Biochemist: The target is a DUF600 family protein from an Anaerolineae bacterium: MMSERGFFDLTDTPTEEIYQVIGQFIAGAIPEAWLSATAYAEIEEEDHGLTFGVYVPAVAPDSIRDFAAGAELYLAFDELRRRLRKPGQVPWVKAQFTVQRDGRFDLEFTYPEDA

The starting antibody Fv, numbered sequentially along each chain, is: VH: QVQLVQSGAEVKKPGSSVKVSCKASGGSLRSNTISWVRQAPGQGLEWMGGILPLVDKTNYAQKFQGRVTITADESTSTAYMELSSLRSEDTAVYYCARYLWGSKVQEDGTPDLTVIWGQGTTVTVSS VL: QSALTQPASVSASPGQSITISCTGTSSDVGDNAAVSWYQQHPGKAPKLLIFDDDERASGVSHRFSGSKSGNTASLTISGLQAEDEADYYCASLYDVLNYVFGTGTKVTVL

Predicted starting complex, target first:
């Protein structure tokens, strides 16, 4: 049940829609009812980094389980990295997207120190 | 500025099916959560089901399970709700609604959480 | 599948304040449940007023406020005006593909 619509290329996707793309791939990757989920991206250079994710299952709210963060999540974070870069600012190296089951999210970036 | 434009009113006989369309303009449908909600005359709002188009994930309210099918066509930016085996109590206004995932006010650049509704489609089921 | 319980109707005079209750279970309204409020004028689609229990949607008058205590969420309309006469629904968004609406409250401005 993976979506391949649009040959998964975010070049023409408006920035505000990329947040929705991230949310959908998180929700689609979790195989059970959940309360919150976090996707992490660590990107050090072009086409080099990792993404991973955890969630709090509804049946066990004191626990944390992993979900498989696929290439689509990596590509979405990498596109945000490219687009949200301000002139003269080095790109972020870590991102954290935390979404609640109702679609509310928080997005945090970590930049290299010495900024 | 995404807007949802629904197909026109329909009159149907009991036992038939209806397929209501909901076209998104000003944005891509694939990046949206689409819900279908109906309202019978003089009654409250009733959630029927929804879809995450990008990952093709659907869920239906138990009352409609087996009679409702929700789909999306990304090439035309249109979502569909089909309700089969119609009965007189299915007479209602049918709405599509787009739920945007959003953040609380924080750093700039993140979208607000919002819900955008279509104008509604009246379906009348009568002999 | 259970609708959230709201009073059927509430009325008050212009300038007064009203509060509409929305009662469910701990899973519907209580811990971790997010409650939204919608306004619906006759013949029109609903309009989002409040989300996340107490956050106003963009463009919504500060006369509208939301709160939650225990298994009851509340919508307060202060400074009641004629255009506030409408139906009001709470909703619990258990997840993005699962809604539960309240029974609805008709507000009448006397």
């Amino acid at each position: 049940m993976m979506s391949e619509r649009g040959f998964f290329d975010l070049t023409d996707t408006p920035t505000e829609e990329i947040y929705q793309v991230i949310g959908q791939f998180i929700a689609g990757a979790i195989p059970e009812a959940w309360l919150s989920a976090t996707a992490y991206a660590e990107i050090e250079e072009e086409d080099h980094g990792l993404t991973f994710g955890v969630y709090v299952p509804a049946v066990a709210p004191d626990s944390i389980r992993d979900f498989a963060a696929g290439a689509e999540l990596y590509l979405a974070f990498d596109e945000l990295r490219r687009r949200l870069r301000k002139p003269g600012q080095v790109p972020w190296v870590k991102a954290q997207f935390t979404v609640q089951r109702d679609g509310r999210f928080d997005l945090e970036f970590t930049y290299p120190e010495d900024a | 500025q995404v807007q949802l434009v629904q197909s026109g009113a329909e009159v149907k006989k009991p036992g038939s099916s209806v397929k209501v369309s909901c076209k998104a303009s000003g944005g891509s449908l694939r990046s949206n959560t689409i819900s279908w909600v109906r309202q019978a005359p003089g009654q409250g709002l009733e959630w029927m089901g929804g879809i995450l188009p990008l990952v093709d994930k659907t869920n239906y309210a138990q009352k409609f399970q087996g009679r409702v099918t929700i789909t999306a066509d990304e090439s035309t930016s249109t979502a569909y709700m089909e309700l089969s085996s119609l009965r007189s109590e299915d007479t209602a206004v049918y709405y599509c609604a787009r739920y945007l995932w959003g953040s609380k006010v924080q750093e700039d650049g993140t979208p607000d959480l919002t819900v955008i509704w279509g104008q509604g489609t009246t379906v009348t089921v009568s002999s | 599948q259970s609708a959230l319980t709201q009073p059927a109707s509430v009325s008050a005079s212009p300038g007064q304040s009203i509060t509409i209750s929305c009662t469910g279970t701990s899973s519907d309204v209580g811990d971790n449940a997010a409650v939204s409020w919608y306004q619906q004028h006759p013949g029109k689609a609903p309009k989002l007023l409040i989300f996340d229990d107490d956050e106003r949607a963009s463009g919504v008058s500060h006369r509208f406020s939301g709160s939650k205590s225990g298994n009851t969420a509340s919508l307060t309309i202060s400074g009641l005006q004629a255009e506030d006469e409408a139906d009001y629904y709470c909703a619990s968004l258990y997840d993005v593909l699962n809604y539960v609406f309240g029974t609805g409250t008709k507000v009448t401005v006397l």

Structural biologist: All structures and binding effects here are computed predictions, with no measurements behind them.

Biochemist: What does VL Tyr94→Trp do, in CDR-L3?

Structural biologist: Predicted binding stays about the same, so the starting design remains the reference. Both residues hydrogen-bond to target Arg101 through their backbone, which may be why the larger ring matters little.

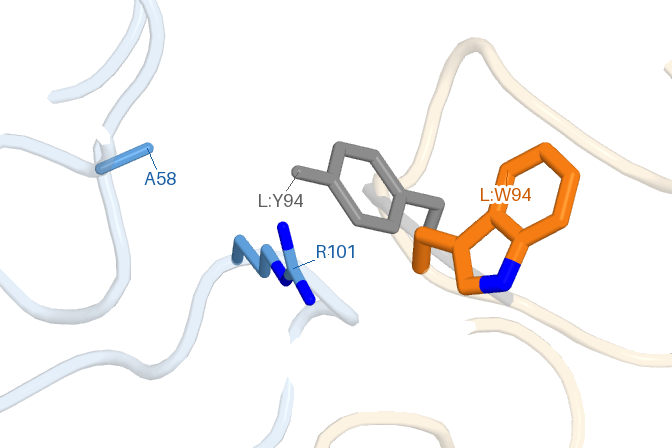
VL Tyr94→Trp near target Ala58 and Arg101, with the old side chain gray, the new one orange and the target's residues blue. Throughout, dashed lines are the polar contacts of just the one model drawn; a bond that most other predictions lack is treated as absent in the text.

Biochemist: And VH Lys57→Leu + VL Asp95→Tyr?

Structural biologist: That design is far less likely to bind, by the model, and is dropped. VH Lys57, in CDR-H2, donates a hydrogen bond to the backbone of target Ala27, which leucine's side chain cannot do. VL Asp95 only grazes target Arg101 and Asp102, and tyrosine adds bulk there. The variant has no reliable pose, and either mutation could be responsible.

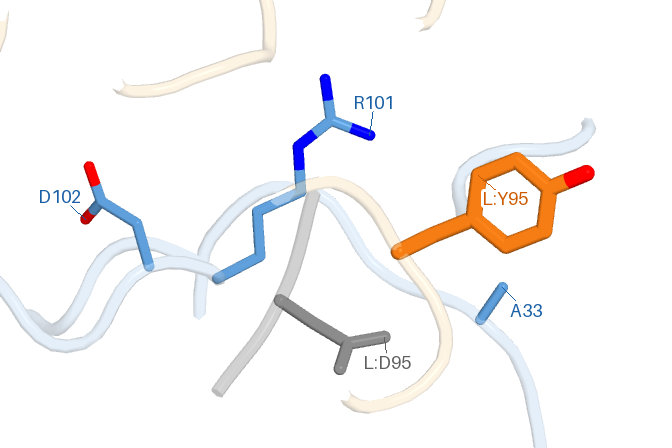
VL Asp95→Tyr, laid onto the reference pose, with target Ala33, Arg101 and Asp102.

Biochemist: What about VH Leu52→Val + VL Tyr94→Trp?

Structural biologist: The pair is predicted to weaken binding greatly, so the reference stays. VH Leu52, in CDR-H2, rests against Gln24 on the target's helix, and the shorter, branched valine may not reach it. The variant's new contacts are too uncertain to read, but the tryptophan was tolerated alone, so suspicion falls on the valine.

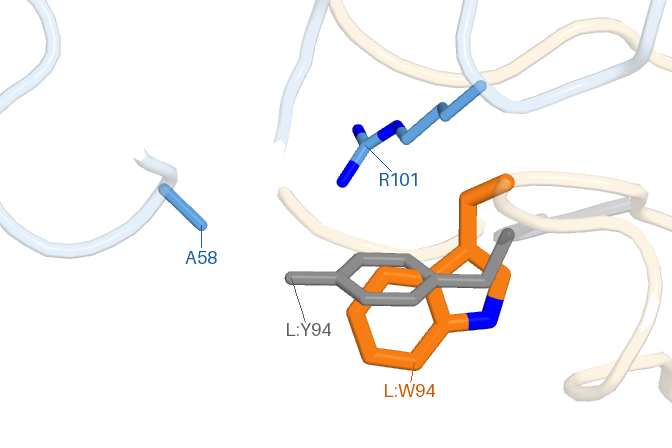
VL Tyr94→Trp, superimposed on the reference pose, with target Ala58 and Arg101.

Biochemist: How does VH Asn32→Asp + VH Leu100→Ile fare?

Structural biologist: By the model it is much less likely to bind, and we discard it. In the reference, VH Asn32 in CDR-H1 brushes target Gln24, while VH Leu100 in CDR-H3 lies against target Gln20. A new negative charge or a shifted branch point could upset the fit along this helix. Without a dependable pose, I cannot say which.

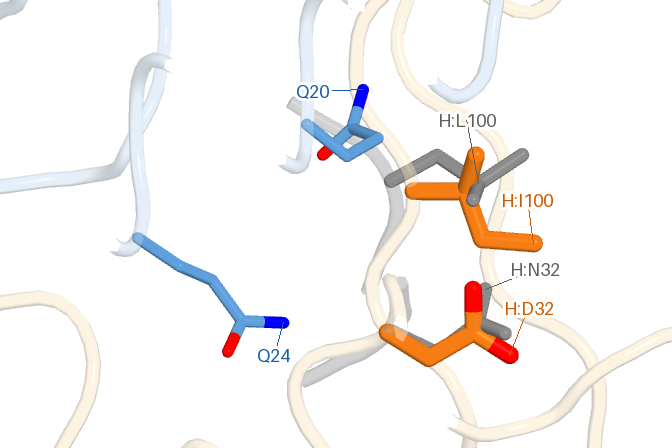
VH Asn32→Asp + VH Leu100→Ile with target Gln20 and Gln24.

Biochemist: Next is VH Val55→Ser + VH Trp101→Gln.

Structural biologist: A large weakening of binding is predicted, and neither mutation is kept. VH Val55 covers target Phe25 and Gly28. VH Trp101 spans target Gly23 on the helix and Val99, Gly103 and Phe105 on the strands, while its backbone bonds to target Gln20. Glycines leave room for a broad ring to lie close. Both replacements are smaller and more polar, so lost hydrophobic packing plausibly explains why the model cannot place this variant with confidence.

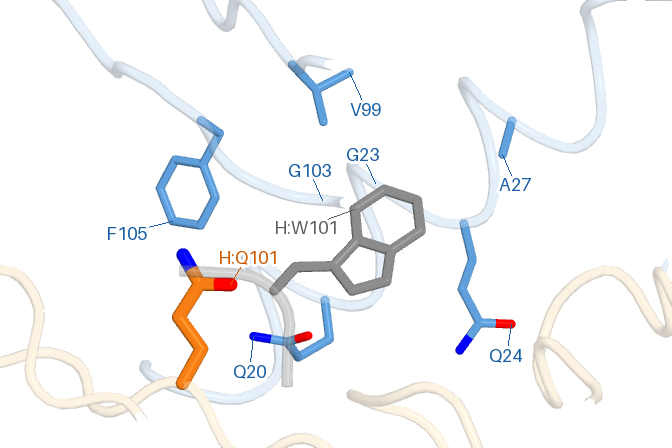
VH Trp101→Gln, laid onto the reference pose, with target Gln20, Gly23, Val99, Gly103 and Phe105.

Biochemist: What happens with VH Tyr99→Val + VH Pro111→Ser, both in CDR-H3?

Structural biologist: The design is about as likely to bind as before, by the model, so the reference stands. Neither original residue contacts the target consistently. Nor does the valine, and the serine merely skims target Glu16, so there seems little to gain or lose in this pose.

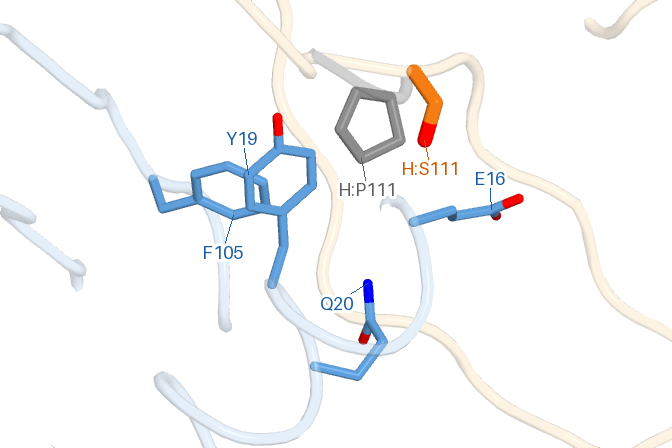
VH Pro111→Ser with target Glu16, Tyr19, Gln20 and Phe105.

Biochemist: And VH Leu54→Phe + VL Asp95→Arg?

Structural biologist: These are predicted to weaken binding sharply and are set aside. VH Leu54 nestles among target Val21, Gln24 and Phe25, with a backbone hydrogen bond to Gln24, and a rigid ring may not fit there. The VL mutation puts a positive charge near target Arg101. No trustworthy pose emerges to test either idea. Both replacements of VL Asp95 came with another mutation, so its role stays unresolved.

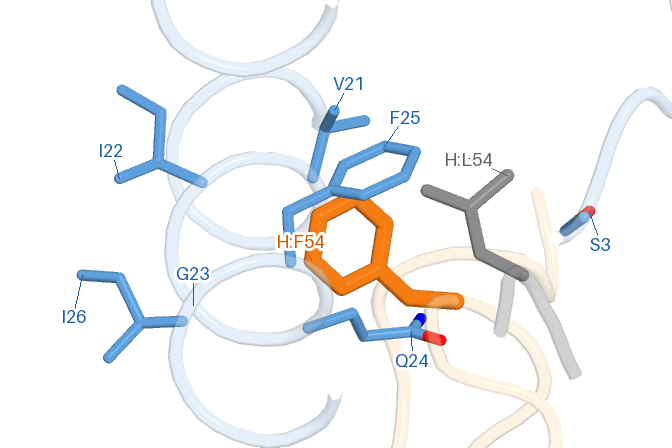
VH Leu54→Phe, superimposed on the reference pose, with target Val21, Gln24 and Phe25.

Biochemist: What does VH Lys57→Arg + VH Gly109→Ala give?

Structural biologist: No real change in predicted binding, and we keep the reference. Arginine preserves the bond to target Ala27's backbone and also reaches the backbone of target Gly28 and Ile30. In CDR-H3, the alanine loses glycine's faint contact with target Tyr19. A long hydrogen-bond donor seems to suit VH position 57, but the extra bonds bring no net benefit in this pair.

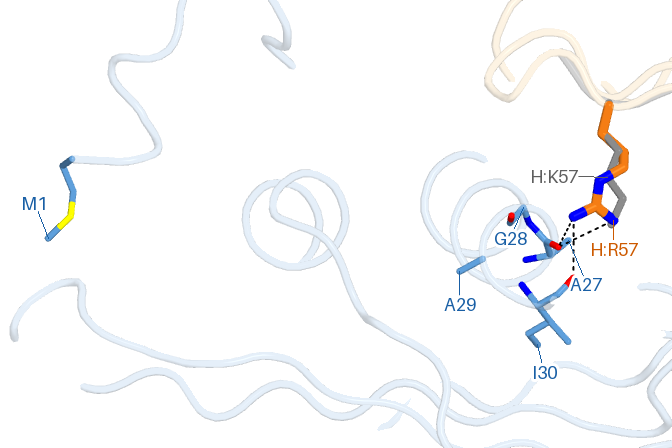
VH Lys57→Arg with target Ala27, Gly28 and Ile30.

Biochemist: How about VL Asn32→Asp + VL Val96→Leu?

Structural biologist: This step is predicted to strengthen binding, and it becomes the reference. VL Val96, in CDR-L3, sat against target Asp102. Leucine retains the backbone-to-backbone bond with target Arg101 but now packs against target Gly23, Ala27, Trp34 and Gly103, a largely nonpolar surface suited to its longer reach. In CDR-L1, VL position 32 trades a glancing contact with target Arg101 for packing on target Leu35.

The pose also shifts. VH Trp101 leaves target Gly23 and Val99 and bonds to the backbone of target Asp102, while VH Gly102 loses its backbone bond to target Phe105. The leucine's packing is an attractive explanation, but neither mutation is isolated.

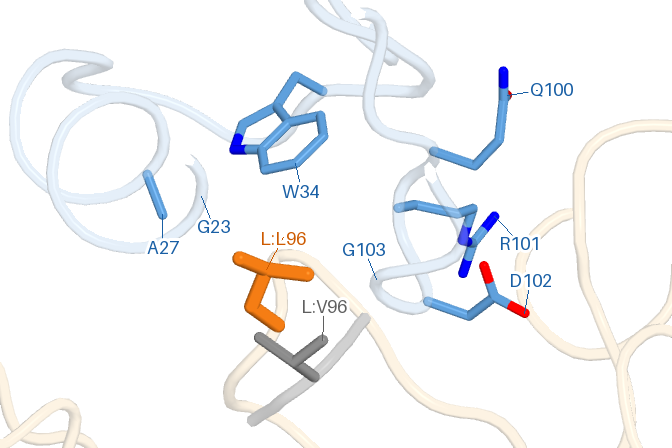
VL Val96→Leu with target Gly23, Ala27, Trp34, Arg101, Asp102 and Gly103.

Biochemist: What if that new aspartate changes, with VL Asp32→Leu?

Structural biologist: The model finds binding about equally likely, so aspartate stays. Both side chains lean on target Leu35, which suggests the negative charge is dispensable and a greasier residue adds little.

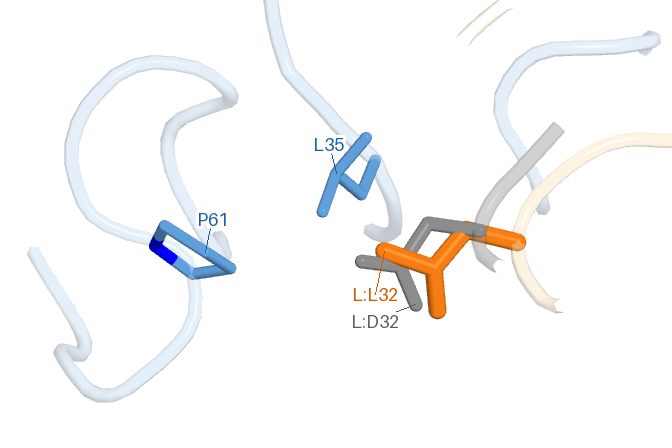
VL Asp32→Leu with target Leu35 and Pro61.

Biochemist: And VL Leu93→Gly, in CDR-L3?

Structural biologist: Binding becomes far less likely, by the model, so leucine is retained. It packs against Asp102 in the target's loop, and the glycine variant has no convincing pose. Glycine removes that packing and may also loosen CDR-L3, whose backbone grips target Arg101. This time a single mutation accounts for the loss.

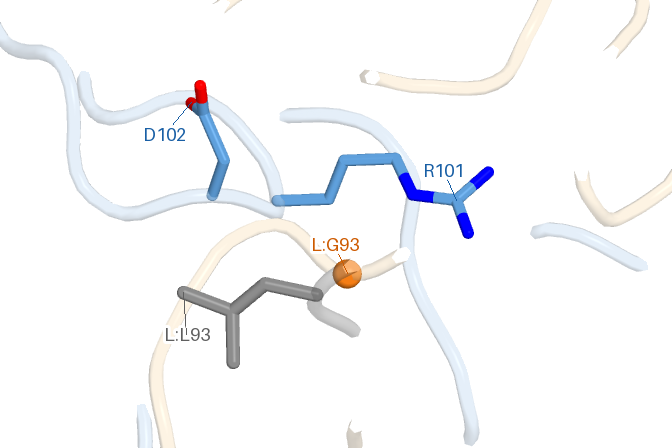
VL Leu93→Gly, laid onto the reference pose, with target Arg101 and Asp102.

Biochemist: What comes of VH Pro53→Thr + VH Lys104→Arg?

Structural biologist: The result is more likely to bind, by the model, and takes over as the reference. In CDR-H2, proline hardly meets target Gln24, whereas threonine forms a backbone hydrogen bond with it, perhaps helped by the amide hydrogen that proline lacks. In CDR-H3, lysine had no lasting contact. Arginine lies against target Asp106 and pairs its backbone with that of target Phe105 and Leu107, as though extending the sheet.

VH Leu52 also gains contact with target Ala27, though VH Arg30 and VH Ser31 give up hydrogen bonds to the helix. The credit belongs to the pair.

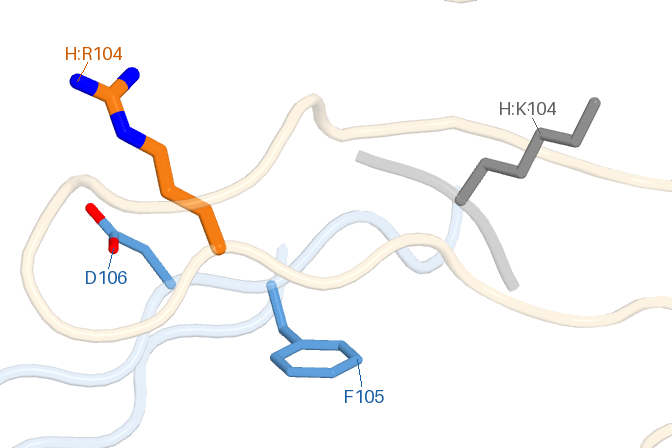
VH Lys104→Arg, with the old binder laid onto the new pose, beside target Phe105 and Asp106.

Biochemist: What about VL Ala34→Tyr, in CDR-L1?

Structural biologist: It is predicted to weaken binding, so alanine stays. Tyrosine still contacts target Asp102 and adds a hydrogen bond to target Arg104. However, VL Asp32 comes away from target Leu35, VH Leu52 from target Ala27, and VL Ser27 loses its backbone bond to target Arg101. Some bonds form elsewhere, but I infer that the bulky ring displaces more than it contributes.

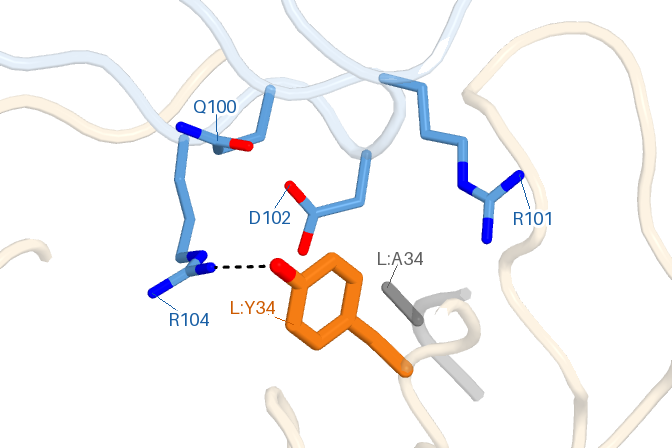
VL Ala34→Tyr with target Gln100, Arg101, Asp102 and Arg104.

Biochemist: And VL Asp52→Ser, in CDR-L2?

Structural biologist: Stronger binding is predicted, making this the new reference. The aspartate forms a salt bridge with target Arg104, but also sits close to the negative charge of target Asp102. Serine is neutral, and its hydroxyl can donate or accept, so it hydrogen-bonds to both. Relieving the repulsion probably outweighs losing the salt bridge. VH Thr110 also settles against target Tyr19, and VH Leu113 against target Arg104.

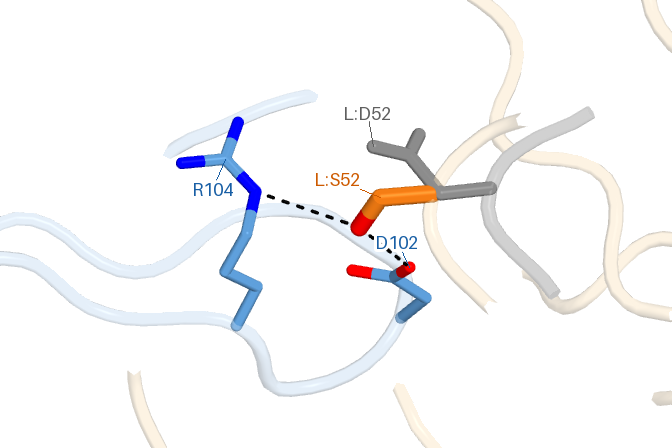
VL Asp52→Ser with target Asp102 and Arg104.

Biochemist: Which design is best overall?

Structural biologist: That last one, carrying VH Pro53→Thr + VH Lys104→Arg + VL Asn32→Asp + VL Asp52→Ser + VL Val96→Leu. By the model, it is far more likely to bind than the start, and its interface is confidently placed. Its sequence is: VH: QVQLVQSGAEVKKPGSSVKVSCKASGGSLRSNTISWVRQAPGQGLEWMGGILTLVDKTNYAQKFQGRVTITADESTSTAYMELSSLRSEDTAVYYCARYLWGSRVQEDGTPDLTVIWGQGTTVTVSS VL: QSALTQPASVSASPGQSITISCTGTSSDVGDDAAVSWYQQHPGKAPKLLIFSDDERASGVSHRFSGSKSGNTASLTISGLQAEDEADYYCASLYDLLNYVFGTGTKVTVL

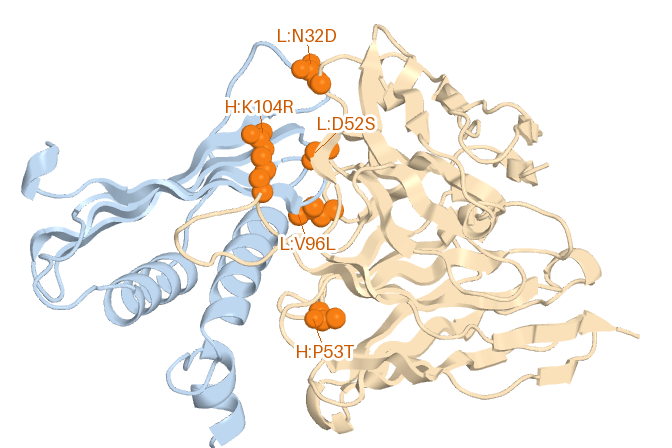
The whole final complex, with the target pale blue, the binder pale orange and the side chains that differ from the start as orange spheres.

Biochemist: So what does this target want from a binder?

Structural biologist: The predictions favor nonpolar packing along the target's helix from Gln20 to Ala27, supplied by VH Leu52, Leu54, Val55 and Leu100, with VH Trp101 bridging to the strands. Hydrogen bonds complete that face, from the backbone of VH Thr53 to target Gln24 and from a long donor at VH position 57 to the target's backbone. Support for these VH choices comes from contacts and paired mutations. VH Arg104 is less certain, since it ends up against the like-charged target Arg104, without its earlier backbone pairing.

Around target Arg101 and Asp102, the predictions favor leucine at VL position 93, a small residue at VL position 34 and a neutral hydrogen-bonding one at VL position 52. VL Leu96 fits here too, reaching target Trp34. They argue against stripping away hydrophobic side chains, crowding that loop or placing a negative charge beside target Asp102, even when a hydrogen bond or salt bridge comes with it.